# Designing a minibinder against a Klebsiella gp53-like domain

The surface covered by this binder was an exposed β-strand edge, lined with mostly hydrophobic side chains, with an arginine near one end and a tryptophan and a proline-bearing loop near the other. It belonged to a gp53-like domain-containing protein from Klebsiella pneumoniae.

The target sequence: MIINGARRVLYIQWGGFTGTTDSSGSNGIYENSNITVTWPVAFPNAVFQVITGGSSDVSGVGQQEMAWSLAKTKTYGVFGFQCRTPNASMTGSYLVIGY

The starting minibinder, 93 residues long: GIEFDFDPYEPDEAQLNARGAAEALELLYEAAGYVPTFRVKKKSDDLFFIFITLREKDDPDADPEYLLAILTFNKKTGGYVLMITDEPPNDDQ

This is the structural model for those sequences.
């Protein structure tokens, strides 16, 4: 593909991440915002975007379940998630696009 | 259409991701005004080649475009990377 005036490879990468919500929470919402994911392959030039979503594979955590991207670099991303259950095991998914 | 060199109805996890990648690319290229065809070839347990032929829907006499998408599984990270290049497919693959 031609990207920024040069012939480049487009990279689309995806995978999962897991973590556990905290025990104390805030206003009935429990979170973990310290999940680092190393990309399967480092992007040579830049990351365009990271898209994330939560997986509701843990019973009882669905309401207010959210996942988000906190940081993205050529080599890793940082993610967080939340739900209404303390100490809940949660799974997220990512899709990252770049070149 | 999509041709596989594995059983797409009973795929393992890696084959499922290769099928999903090809199906997603089919939807995207169809939305972009192409009639795409795909040949998905398993090269190893963690490597797939997706040979792509694109024909313009509105110009059937135009020469097709050939692309190669390479899907790899990274065992250390548990993630997938799809690399899309405009290099011609190798028919011997």
């Amino acid at each position: 593909m031609i990207i920024n005036g040069a012939r480049r490879v487009l990279y689309i990468q995806w995978g999962g991440f897991t973590g556990t919500t905290d025990s104390s929470g805030s206003n009935g919402i429990y979170e973990n915002s310290n999940i680092t994911v190393t990309w399967p392959v480092a992007f040579p030039n830049a990351v365009f975007q990271v898209i994330t979503g939560g997986s509701s594979d843990v019973s009882g955590v669905g309401q207010q379940e959210m996942a988000w991207s906190l940081a993205k670099t050529k080599t890793y991303g940082v993610f967080g998630f939340q739900c209404r259950t303390p100490n809940a095991s949660m799974t997220g998914s990512y899709l990252v696009i770049g070149y | 259409g999509i041709e596989f060199d594995f059983d797409p109805y009973e795929p393992d996890e890696a084959q499922l991701n290769a099928r999903g990648a090809a199906e997603a690319l089919e939807l995207l290229y169809e939305a972009a005004g192409y009639v795409p065809t795909f040949r998905v070839k398993k090269k190893s347990d963690d490597l797939f080649f997706i040979f792509i032929t694109l024909r313009e829907k509105d110009d059937p006499d135009a020469d097709p475009e050939y692309l190669l998408a390479i899907l790899t599984f990274n065992k250390k990270t548990g993630g997938y990377v799809l690399m899309i290049t405009d290099e011609p497919p190798n028919d011997d693959q």

The binder's fifth strand paired with that edge, its Y80, L82 and I84 making backbone hydrogen bonds to target W14, I12 and L10, respectively. Each variant was built on the best design so far, the template, and compared with it. All structures and effects on binding came from computer modelling, with nothing measured.

## The paired strands

The first variant was N74M+Y80R+I84V. Binder N74 had rested on target P40 and hydrogen-bonded to its backbone, while Y80 and I84 had lain against target W14 and L10. The calculation disfavored the combination. It yielded no reliable bound structure, so there were no new contacts to inspect, and no single change could be blamed.

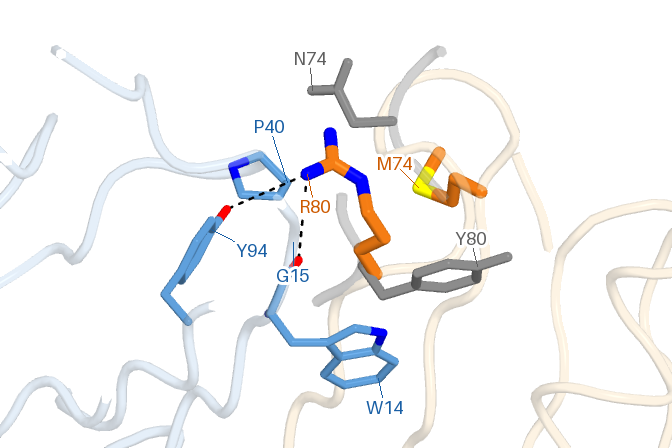
Y80R and N74M near target W14, G15, P40 and Y94, with old side chains gray, new ones orange and target residues blue. Each close-up shows one of several predicted models, with close polar atoms joined by dashes; only those that persist from model to model count as bonds in the text.

N74F+L82F+M83W introduced three aromatic side chains. Binder N74 had touched target P40, L82 had covered target I12 and W14, and M83 had met target V9 and Y11. This variant was expected to be a much weaker binder. The model could not place it with confidence; perhaps the added bulk kept the strands apart.

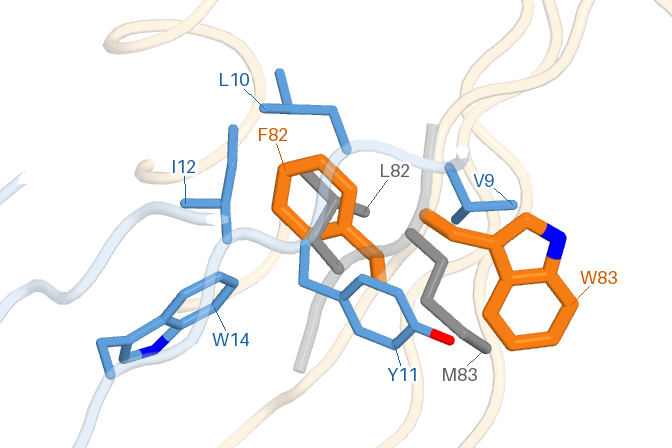
L82F and M83W beside target V9, L10, Y11, I12 and W14.

Next came F4Y+T85K, in the binder's first and fifth strands, where neither original residue had kept up contact with the target. The pair was favored by the calculation and entered the template. K85 now leaned on target V9, plausibly through the hydrocarbon stretch of its side chain. Y4 made no lasting contact, though its contribution was not tested separately.

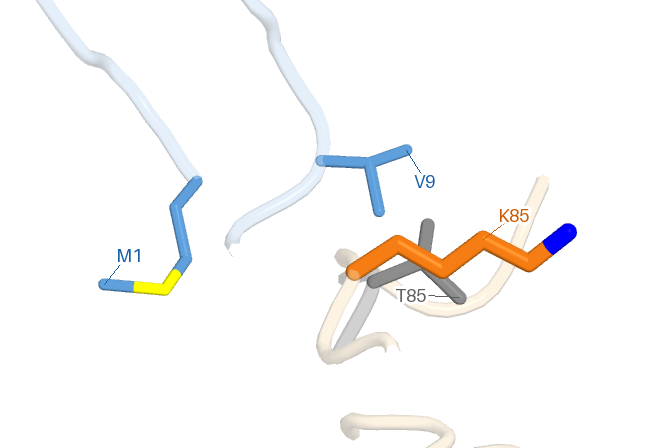
T85K with target M1 and V9.

M83L changed only the binder residue lying over target V9 and Y11. It was expected to hurt. Leucine still reached both, but neighboring I84 lost its packing against target L10. A flexible, unbranched methionine probably settled into this spot in a way that a branched side chain could not.

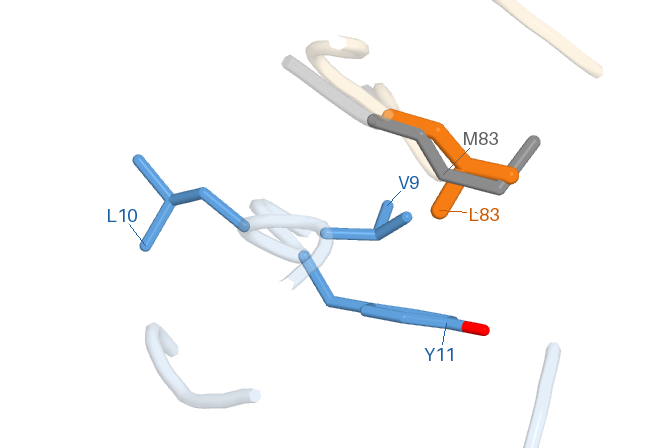
M83L beside target V9, L10 and Y11.

At the beginning of the fifth strand came G79A+Y80L. Binder G79 had only grazed target W14, G15, P40 and Y94, while Y80 had both paired with and leaned on target W14. The calculation strongly disfavored this variant, and no dependable pose emerged. Crowding at the glycine, loss of the aromatic ring, or both could have been responsible.

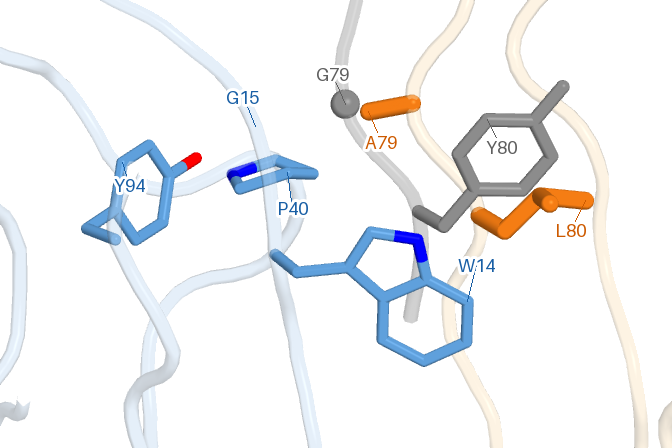
G79A and Y80L among target W14, G15, P40 and Y94.

## The proline loop and the adjoining strand

N17F+T77K replaced a helix residue that had hydrogen-bonded to target W14 and a loop residue that had touched target P40. The result was expected to be a weaker binder. K77 reached target T38 and P40 and bonded to the backbone of W39 and P40, but F17 had no stable partner. Losing the bond to the tryptophan may have outweighed everything the lysine added.

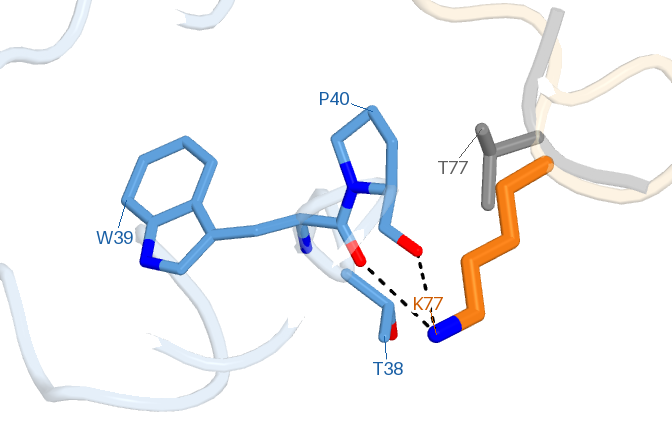
T77K alongside target T38, W39 and P40.

What about L82I+I84L+D86E? In the template, L82 lay on target I12 and W14, I84 lay on target M1 and L10, and D86 formed a salt bridge with target R7. Together the changes were expected to hurt. The backbone bonds and salt bridge survived, but I82 no longer packed against target I12, and binder V81 lost target V41. Side-chain shape seemed to matter even with the chemistry conserved.

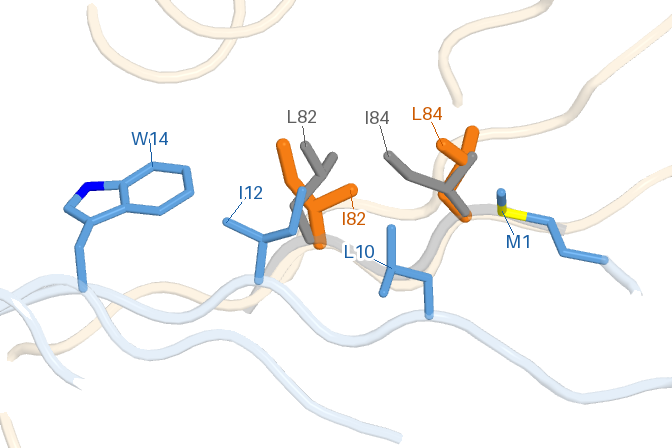
L82I and I84L with target M1, L10, I12 and W14.

N74S shortened the fourth-strand residue that had touched target P40 and bonded to its backbone. The calculation favored it, and it was carried forward. Serine stayed against the proline without that hydrogen bond, which suggested that a small side chain fitting comfortably beside the loop was worth more than the bond.

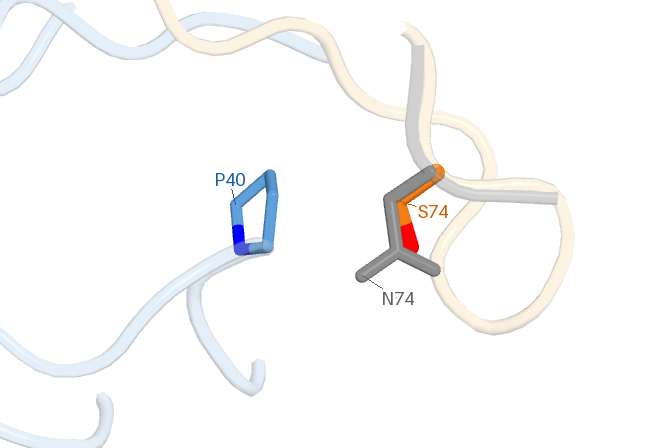
N74S next to target P40.

On that template, N17W+S74V altered the binder's hydrogen-bond partner for target W14 and the serine resting on target P40. A weaker binder was expected. Both new side chains packed against those same partners, but the hydrogen bond was gone. Packing may have been a poor substitute for it, or branched valine may have suited the proline less well than serine.

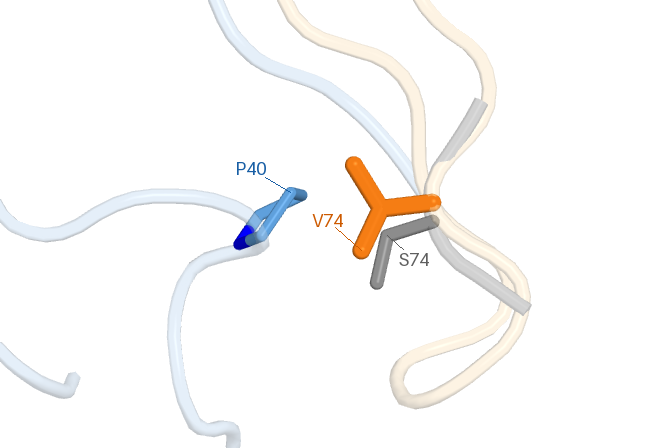
S74V next to target P40.

## The arginine end and the binder's supporting fold

D86M removed the binder aspartate that had paired with target R7 and, in this template, also bonded to the backbone of target M1. The change was disfavored by the calculation. Methionine lay against target M1 but made neither polar interaction, so the carboxylate was probably the better match for this positively charged spot.

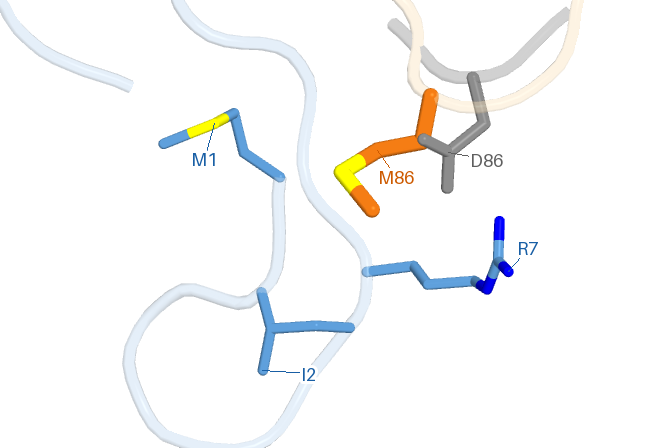
D86M near target M1, I2 and R7.

F73K put a charge in the binder's fourth strand, where phenylalanine had made no sustained target contact. The calculation was essentially indifferent, and the template stayed as it was. Lysine did not engage the target either. Binder T77 slipped off target P40, apparently at little cost.

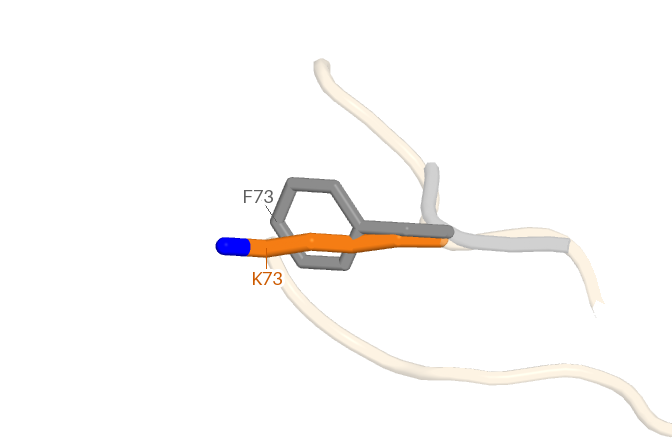
F73K, with no target residue close enough to show.

Y29F+V35I+E87S involved the binder's first helix, its second strand and a loop, all at positions without persistent target contacts. These changes were expected to help, and all three joined the template. The replacements made no steady contacts either, so the interface offered no explanation for the gain.

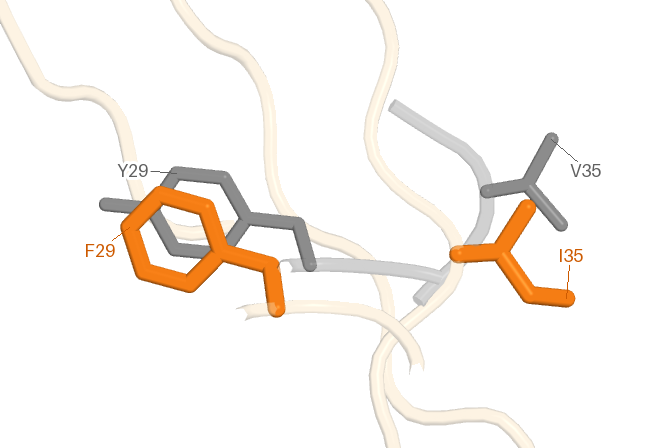
Y29F and V35I, with no target residue in drawing range.

A69G+I70T changed two neighbors in the fourth strand, neither of which had held on to the target. The variant was expected to be a stronger binder and became the template. G69 and T70 found no regular partners, but binder K85 regained its contact with target V9, which had lapsed along the way. A subtle adjustment of the binder's sheet was one possible cause.

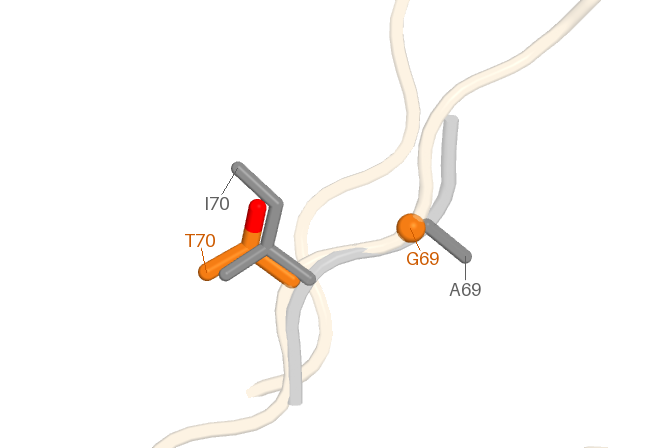
A69G and I70T, without any target residue near enough to draw.

## The tryptophan patch and the rim

In L71Y+V81A, the original leucine had rested on target W14, and the valine had nestled among target Q13, P40 and V41. The pair was expected to hurt considerably. Y71 still met the tryptophan, but A81 kept only target Q13, and binder N17 lost its hydrogen bond. Binder T77 shifted from target P40 to T38, and M83 picked up target V41. Alanine may have left a gap against the loop, while tyrosine may have disturbed the tryptophan's surroundings.

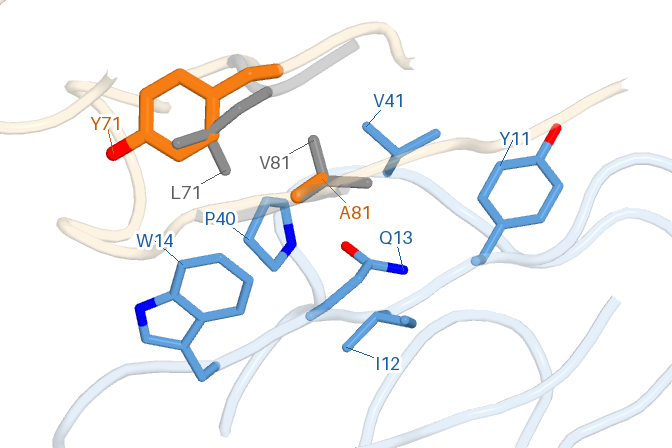
V81A and L71Y with target Q13, W14, P40, V41 and their neighbors.

T37R+K43R+P88D changed two second-strand residues and a loop proline, none consistently in touch with the target. The calculation disfavored the set. D88 just brushed target R7 and the new arginines made no lasting contact, while binder K85 lost target V9 and D86 lost its bond to target M1. Removing the proline could not easily be singled out, but this end of the interface appeared to have loosened.

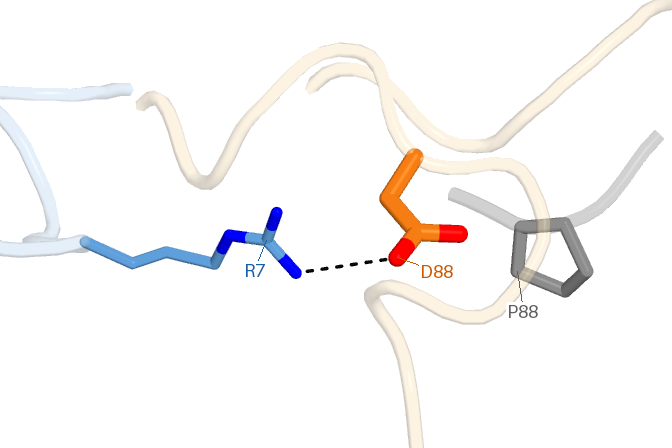
P88D near target R7, with the old binder superimposed on the new pose.

L71V+Y80I+D86Q reached both ends of the site: binder L71 and Y80 had lain against target W14, and D86 had held target R7 and M1. A much weaker binder was expected. V71 lost the tryptophan, although I80 kept both packing and backbone pairing. Q86 offered only a hydrogen bond to target R7, and binder V81 lost target V41. Thinner cover on the tryptophan and the missing charge probably added up.

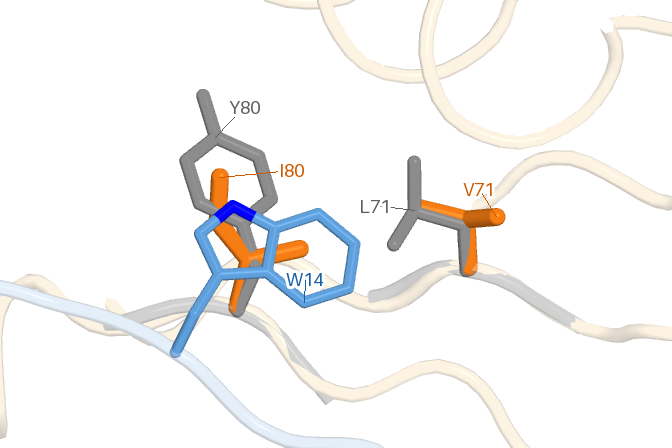
Y80I and L71V around target W14.

K57R+P88D combined two loop changes at binder positions with no regular target partner. It was expected neither to help nor to hurt appreciably, and was not kept. Neither new residue engaged the target, and binder K85 again lost target V9. That contact therefore seemed dispensable, and P88D alone looked unlikely to explain the earlier setback.

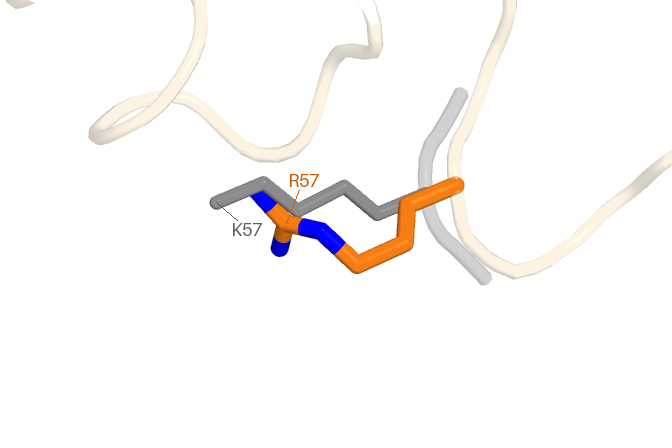
K57R, with no target residue close enough to appear.

G79M+M83V replaced the glycine that had skimmed target W14, G15, P40 and Y94, and the methionine over target V9 and Y11. This was heavily disfavored by the calculation. M79 pressed against target G15, V37, P40 and Y94, and V83 kept its predecessor's partners, but binder T77 and K85 lost target P40 and V9. Despite its extra contacts, M79 may have acted as a wedge, and branched valine may have fitted poorly, as leucine seemed to.

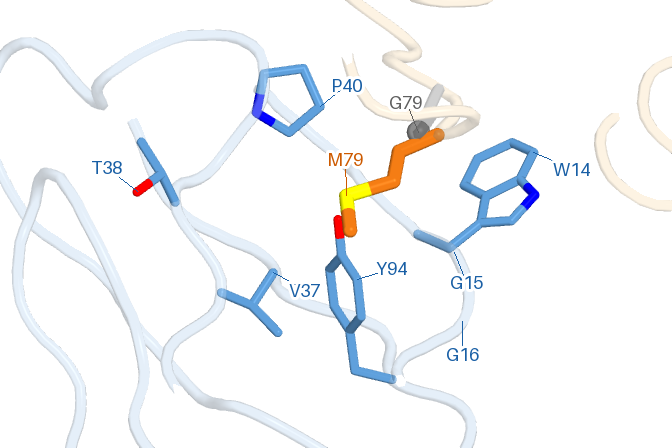
G79M amid target W14, G15, V37, P40, Y94 and nearby residues.

## The whole interface

The best design overall carried F4Y+Y29F+V35I+A69G+I70T+N74S+T85K+E87S and was expected to be a much stronger binder than the start. Its interface was modelled with confidence.

Its sequence: GIEYDFDPYEPDEAQLNARGAAEALELLFEAAGYIPTFRVKKKSDDLFFIFITLREKDDPDADPEYLLGTLTFSKKTGGYVLMIKDSPPNDDQ

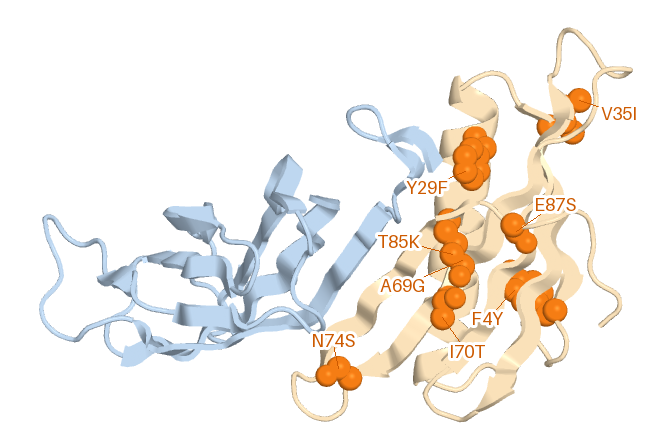
The final complex, with the target pale blue, the binder pale orange and side chains that differ from the start as orange spheres.

So what did this target want? The predictions favored a binder strand paired through positions 80, 82 and 84 with target W14, I12 and L10. Along it they preferred the original side chains: aromatic Y80 on the tryptophan, hydrophobic V81 against the proline loop, aliphatic L82 and I84, and flexible M83 over target V9 and Y11. At one end they favored acidic D86 facing target R7. At the other they favored L71 and hydrogen-bonding N17 around target W14, glycine at binder position 79, and a small serine at 74 beside target P40.

Among these, only binder positions 74, 83 and 86 were tested alone, so the other preferences were inferred from combinations. The predicted gains came at the rim and away from the contact surface, some without a clear explanation. The things to avoid, by these calculations, were added bulk at position 79, branching at 83, a neutral residue at 86, and reshaping the hydrophobic side chains along the paired strand or around the target's tryptophan, even when new contacts appeared in return.